# A minibinder against an antirestriction protein

The starting design was a 63-residue minibinder of three helices, modelled against a mostly helical patch on an antirestriction protein from Enterobacteriaceae.

Target: MTTSSHNSTTPSVSVTTASGNNQSQLVATPVPDEQRISFWPQHFGLIPQWVTLEPRVFGWMDRLCEDYCGGIWNLYTLNNGGAFIAPEPDDDDDETWVLFNAMNGNRAEMSPEAAGIAACLMTYSHHACRTECYAMTVHYYRLRDYALQHPECSAIMRIID

Starting design: SEERLQELIEILQDLLSRAAGGEISALQITDRQISAAEELMSAGYPSQALELALRENRRARAQ

The predicted pose of the binder on its target:
Amino acid sequence: MTTSSHNSTTPSVSVTTASGNNQSQLVATPVPDEQRISFWPQHFGLIPQWVTLEPRVFGWMDRLCEDYCGGIWNLYTLNNGGAFIAPEPDDDDDETWVLFNAMNGNRAEMSPEAAGIAACLMTYSHHACRTECYAMTVHYYRLRDYALQHPECSAIMRIID
Amino acid sequence: SEERLQELIEILQDLLSRAAGGEISALQITDRQISAAEELMSAGYPSQALELALRENRRARAQ
């Protein structure tokens, strides 16, 4: 690459993530209990068939993770306007799950939170293709940007590749 | 069937949109919406959002 580090040159083009590499710090904020009831319509309500998104995420988790057996999921918003859900970890802070994507043959170990991000990315991308809905595509890329900054980025990206 | 699934989706998107608007009371969730939620979840589409909406409606009715 020649620098692309960006050089980007090209890039400084439109978005201004550019100077110094310190700019967009993406932050996930847990949704407080009193706001859980509005999460899906508020963040996804412009997307056709949005009520099916949550079950589809659970279906992708079942497909990707043999050890997954249900449980409570927490809800998160991102400061770039994205949103996602991820399993609540149990009392074992060291818990890791093994994910395997049969479509690309890749395997990775990751926390329940990272696994949830992977399942959401699979769901969002497939739903965006199914509905051809720009809002679903935007949610996919906002979550993907967060995944790129996540400490477990390599594992997440390996599964969704 | 595909037509039945689309019908359930429409009913349940209305339910959750009303819940998000703060209209979740016993008078505003109909038996049709409750039945649609139970039908969808029994068909293999679990949803904590629907479970929460039904639970909050019951709580609101008890006030």

Binder helix 1 lay along target Gln49, Trp50, Val51 and Thr52 and reached Ile37, Ser38 and Pro41. Binder helix 3 and the loop before it hydrogen-bonded to target Glu54 and met Arg36, Ile37, Pro55, Phe58 and Trp73. All structures and effects of sequence changes here were computed, not measured. Each step changed binder residues in the running best, initially the starting design.

## Hydrogen bonds to target Glu54 and the nearby backbone

Step 1 was A19Q+A49M. Binder Ala19 rested against target Ile37, and the backbone of binder Ala49 hydrogen-bonded to target Glu54. Predicted affinity fell far below that of the running best. The variant could not be placed reliably on the target. Longer side chains may have crowded the interface, but neither change could be blamed alone.

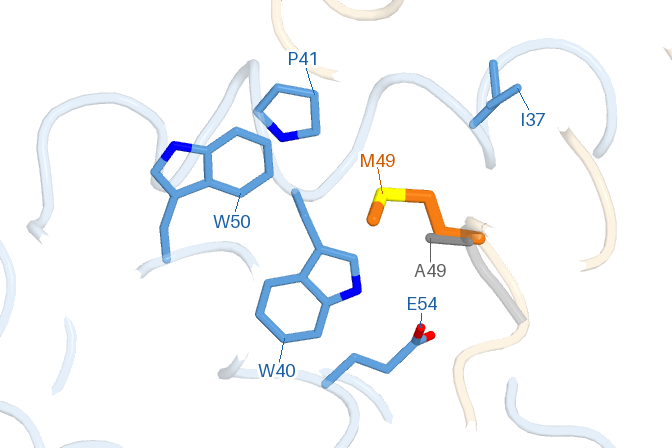
A49M near target Ile37, Trp40, Pro41, Trp50 and Glu54, with the old side chain gray, the new one orange and target residues blue. Here and below, any dashes link polar atoms that lie close in one sampled model; only those that persist from model to model count as bonds in the text.

Step 2, A49T, replaced only the alanine whose backbone bonded to target Glu54. Think of it as a large downgrade to predicted binding. No dependable binding arrangement emerged. Threonine branches close to the backbone and may have been hard to accommodate as this design sat.

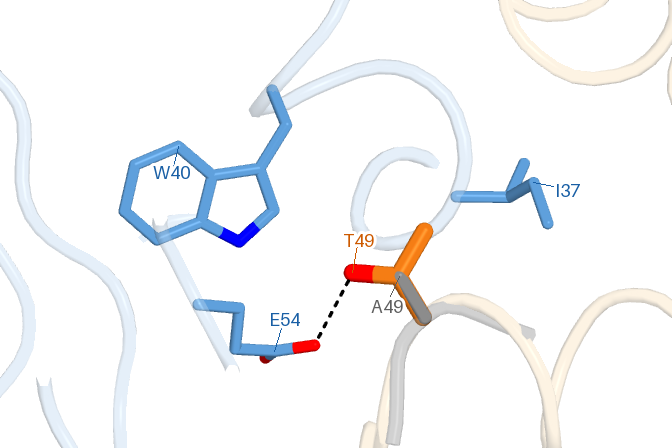
A49T beside target Ile37, Trp40 and Glu54.

Step 3, S47A, changed a loop serine that hydrogen-bonded to target Glu54. Of the two designs, the better predicted binder was the running best, by far. The variant's placement was uncertain. Alanine lacks a hydroxyl, so the result suggested that the target carboxylate needed a side-chain donor here.

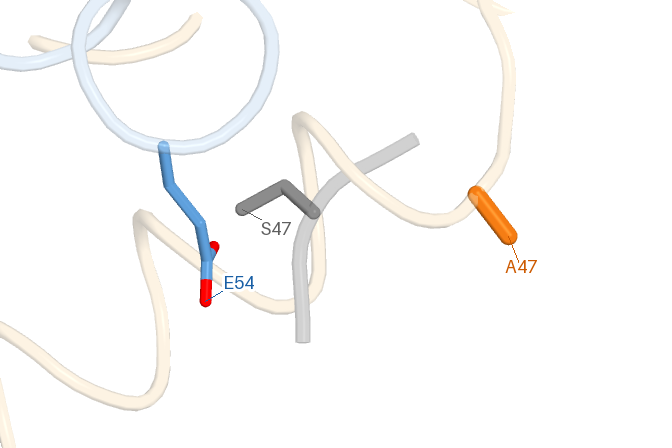
S47A and target Glu54, with the variant laid onto the earlier design's pose.

Step 4 was Q13D+Q28E. Binder Gln13 lay against target Gln49, Trp50 and Val51 and hydrogen-bonded to their backbone, while binder Gln28 had no lasting contact. Computed affinity dropped sharply, and the starting design stayed. The variant found no clear position. Aspartate is shorter than glutamine and lacks its amide donor, making Q13D the likelier cause, although it was not tested alone.

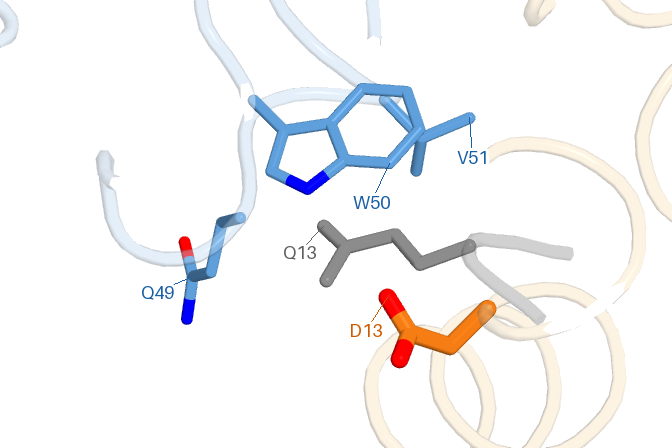
Q13D with target Gln49, Trp50 and Val51, the variant laid onto the earlier design's pose.

Step 5 was I9T+A49T. Binder Ile9 touched target Gln49, Val51 and Thr52, and binder Ala49 made its backbone bond to target Glu54. The pair counted as an upgrade to predicted binding and became the running best.

Binder Thr49 kept the backbone bond, added hydrogen bonds to target Trp40 and Glu54, and leaned on that tryptophan. Binder Thr9 no longer reached target Thr52, and binder Ala19 drew away from target Ile37. Binder Gln48 lost its side-chain bond to target Glu54 and switched from the backbone of target Trp73 to that of Gly71. Threonine's hydroxyl and methyl plausibly suited a site both polar and aromatic. Yet A49T alone had fared badly, and the contacts did not explain why adding I9T reversed that.

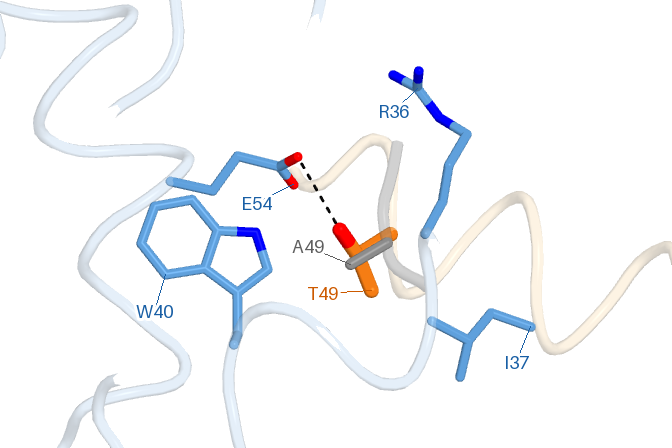
A49T among target Arg36, Ile37, Trp40 and Glu54.

## The surface around target Trp50 and Val51

Step 6, L40F, changed a helix 2 leucine that only grazed target Val51. Between the running best and the variant, the prediction favored the variant, and L40F was carried forward. Binder Phe40 covered target Val51, Thr52 and Pro55. Binder Leu12 also gained contact with target Val51, and binder Thr49 with target Ile37. The larger ring probably filled space that leucine had left open.

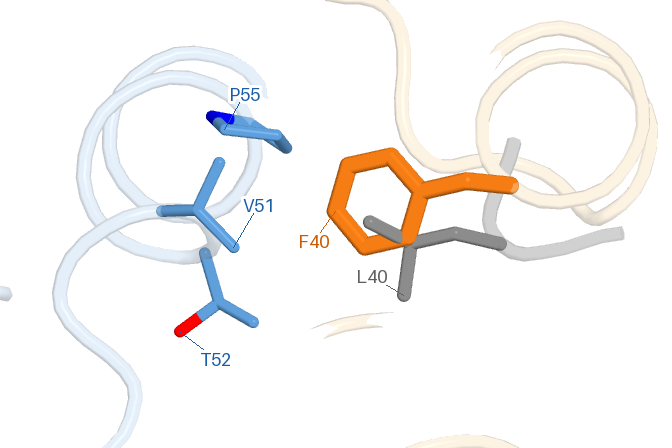
L40F with target Val51, Thr52 and Pro55.

Step 7 was L16K+L52H. Binder Leu16 sat against target Pro41 and Trp50, and binder Leu52 against target Arg36 and Ile37. Modelled affinity was greatly diminished. The binder shifted: its Lys16 had no stable partner, its His52 kept only target Ile37, and its Gln13 lost bonds to the backbone of target Trp50 and Val51. Polar replacements probably suited these largely nonpolar surfaces poorly, though their separate effects were unknown.

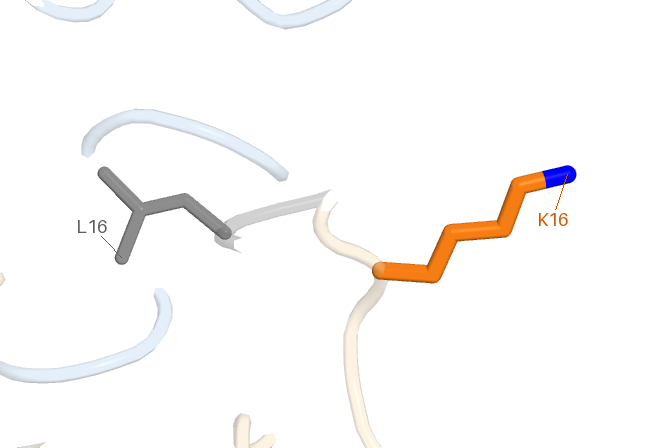
L16K, with the old binder laid onto the new pose and no target residue near enough to draw.

Step 8 was Q13W+S17L. Binder Gln13 bonded to the target backbone from Gln49 to Val51, while binder Ser17 brushed target Pro41 and Trp50. This amounted to a large downgrade in expected binding. Binder Trp13 touched target Trp50 without those bonds, and binder Leu17 only skimmed target Pro41. As in step 4, losing the glutamine amide was the likely, though unisolated, cause.

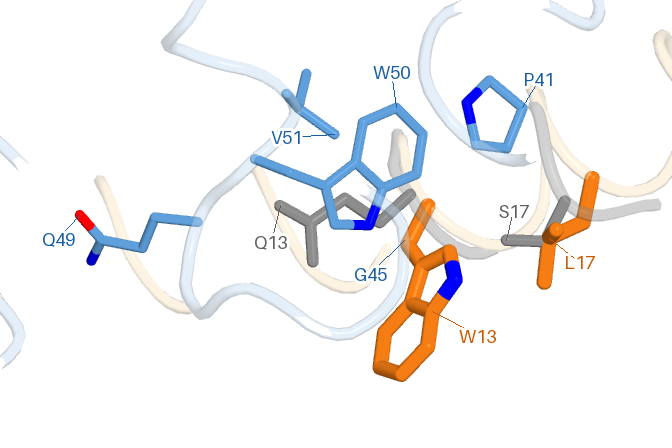
Q13W+S17L near target Pro41, Gly45, Gln49, Trp50 and Val51.

## Target Ile37 and the stretch from Glu54 to Phe58

Step 9 was Q48F+A53L. Binder Gln48 touched target Phe58, bonded to the backbone of target Gly71 and used its own backbone to bond to target Glu54. Binder Ala53 scarcely reached target Ile37. Neither the variant nor the running best was the clearly better predicted binder, so the running best stayed. Binder Phe48 kept the contacts with target Glu54 and Phe58, and binder Leu53 met target Ile37. That added packing may have offset losing the bond to target Gly71 and binder Leu12's contact with target Val51.

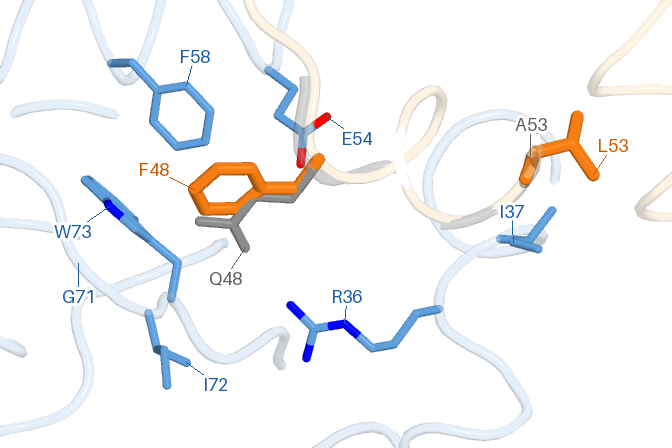
Q48F+A53L with target Arg36, Ile37, Glu54, Phe58, Gly71 and Trp73.

Step 10 was A19W+S47H. Binder Ala19 lay at the edge of target Ile37, and binder Ser47 bonded to target Glu54. Predicted affinity was roughly retained, and the pair was not kept. Binder Trp19 rested on target Ile37. Binder His47 bonded to target Glu54 and the Val51 backbone and touched Pro55. Binder Gln48 gained a bond to target Arg36, while binder Thr49 lost its side-chain bond to target Glu54. Unlike alanine, histidine could apparently take over serine's role as donor.

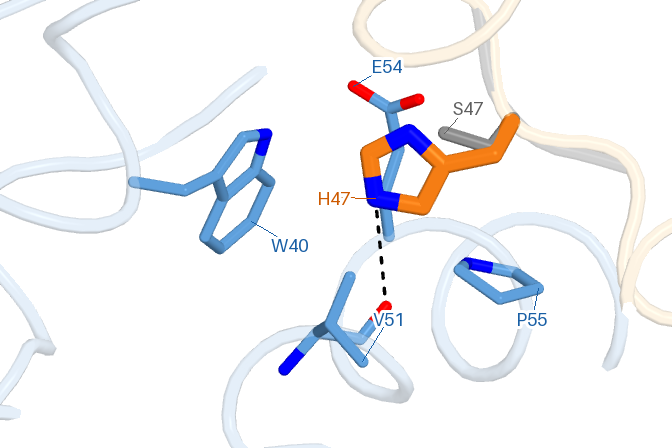
S47H with target Trp40, Val51, Glu54 and Pro55.

## Target Val51 and the edges of the site

Step 11, T9I, changed a threonine that by then touched only target Val51. Think of it as neutral for predicted binding, with threonine staying in the running best. Binder Ile9 reached target Gln49, Val51 and Thr52, but binder Leu12 lost target Val51, perhaps an even trade. With binder Phe40 present, Thr49 apparently no longer depended on Thr9.

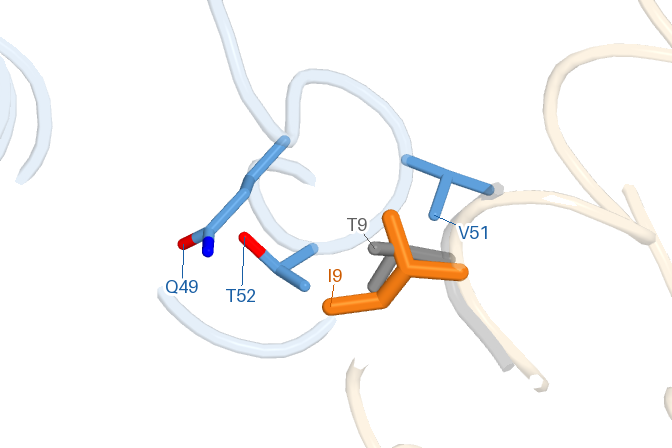
T9I beside target Gln49, Val51 and Thr52.

Step 12 was L12F+E56P. Binder Leu12 lay against target Val51, and binder Glu56 grazed target Ile37. Of the two designs, the running best was predicted to bind far better. Binder Phe12 hardly met target Val51, binder Pro56 had no consistent contact, and binder Phe40 lost target Val51 and Pro55. The new ring may have displaced binder Phe40, or proline may have disrupted helix 3.

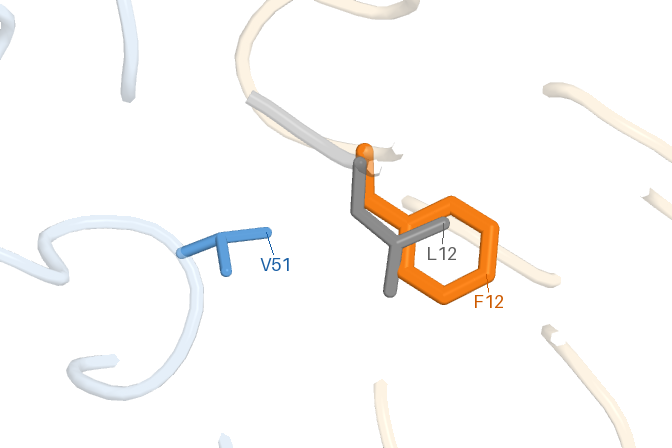
L12F and target Val51.

Step 13 was Q6S+Y45W. Binder Gln6 hydrogen-bonded to target Gln49, and binder Tyr45 rested on target Pro55. Computed affinity held about level, leaving the running best in place. Binder Ser6 lost the bond, while binder Trp45 spread across target Thr52, Pro55 and Arg56. The effects may have cancelled, or both may have been small.

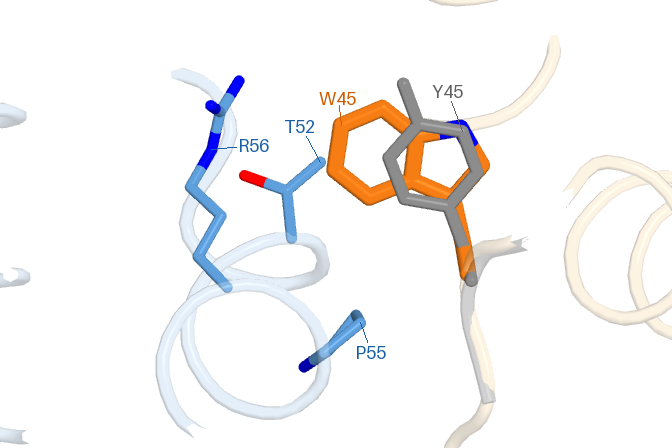
Y45W with target Thr52, Pro55 and Arg56.

Step 14 was A26F+R32E. Neither binder Ala26, in a loop, nor binder Arg32, in helix 2, had a regular target partner. The pair was neutral for modelled binding and was set aside. Binder Phe26 reached target Ile37, while binder Glu32 made no lasting contact. The added nonpolar contact seemed insufficient in this combination.

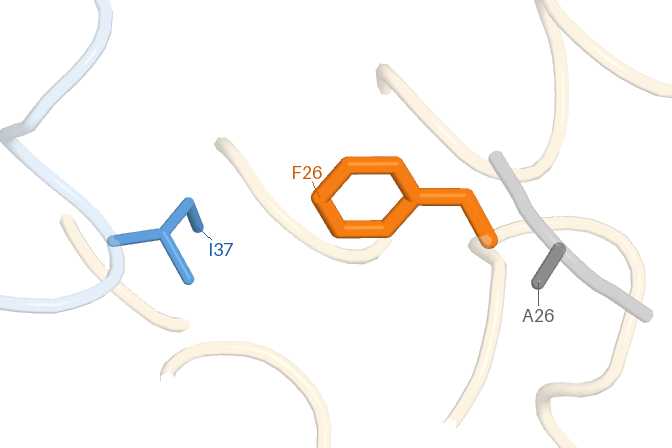
A26F and target Ile37, with the old binder laid onto the new pose.

Step 15 was L12Y+P46I. Binder Leu12 touched target Val51, and binder Pro46 touched target Phe58. The better predicted binder was the running best, by a wide margin. The variant had no trustworthy placement. An aromatic ring at binder position 12 may again have been too bulky, or removing proline may have loosened the loop facing target Glu54.

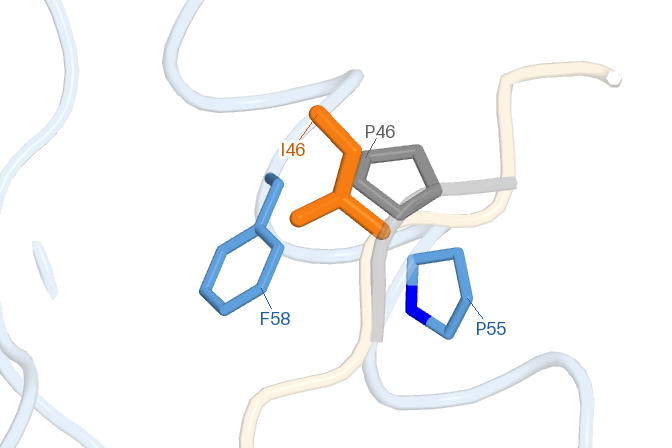
P46I near target Pro55 and Phe58.

Step 16 was T9I+A26F. Binder Thr9 touched target Val51, and binder Ala26 had no stable contact. Predicted affinity improved, and the variant became the running best. Binder Ile9 covered target Gln49, Val51 and Thr52, and binder Phe26 and Leu16 both met target Ile37, although binder Leu12 lost target Val51. T9I had been neutral alone, as had A26F alongside R32E. Small packing gains may have added up, or R32E may have masked a benefit earlier.

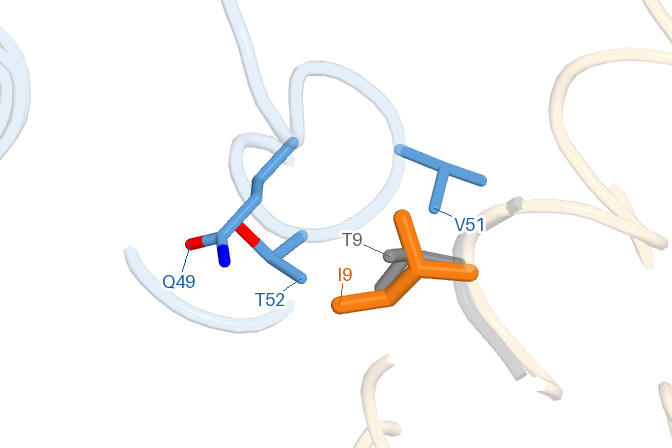
T9I with target Gln49, Val51 and Thr52.

Step 17 was I9L+L16F. Binder Ile9 lay on target Gln49, Val51 and Thr52, and binder Leu16 on target Ile37 and Trp50. The pair was a downgrade to predicted binding and was dropped. Binder Leu9 kept the same partners, and binder Phe16 met target Trp40, Pro41, Trp50 and Val51. Despite further contacts gained elsewhere, binder Gln6 and Gln13 lost their hydrogen bonds to target Gln49. The altered packing may have eased helix 1 away from that residue.

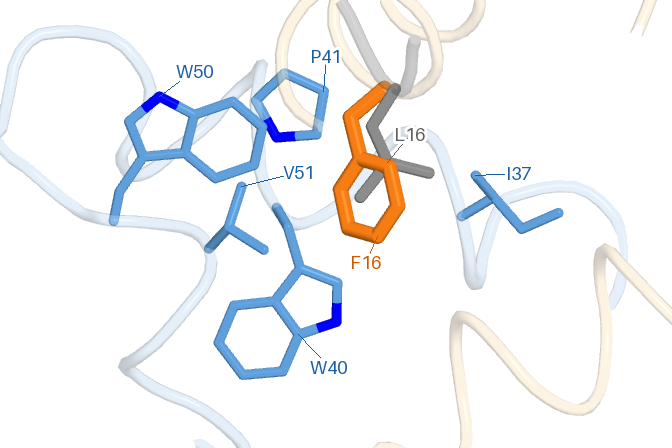
L16F among target Ile37, Trp40, Pro41, Trp50 and Val51.

## The whole interface

The best design overall came from step 16 and differed from the start by A26F+L40F+A49T. It was predicted to bind far better than the start, with a confidently modelled interface.

Final design: SEERLQELIEILQDLLSRAAGGEISFLQITDRQISAAEEFMSAGYPSQTLELALRENRRARAQ

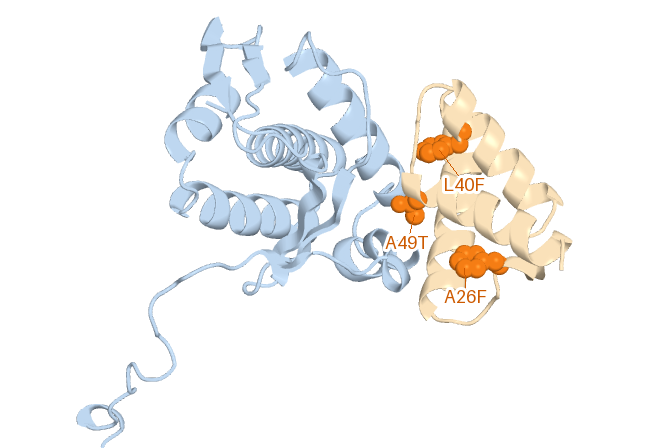
The final complex, with the target pale blue, the binder pale orange and side chains that differ from the start as orange spheres.

The predictions favored polar anchors surrounded by nonpolar packing. One anchor was binder Gln13, whose amide met the target backbone from Gln49 to Val51. The other lay around target Glu54, with a donor at binder position 47 (serine, or histidine in one paired change) and binder Thr49, whose value depended on the rest of the sequence.

For packing, the predictions favored an aromatic ring at binder position 40, over target Val51, Thr52 and Pro55, and the combination of binder Ile9 near target Val51 with binder Phe26 on target Ile37. The best design also kept binder Leu16 and Leu52 around target Ile37, and binder Pro46 on target Phe58.

They disfavored removing the anchoring side chains and, on the evidence of paired changes only, polar replacements at binder positions 16 and 52, aromatic rings at position 12 and proline within helix 3. Extra bulk was favored where it reached uncovered target surface and left the anchors in place.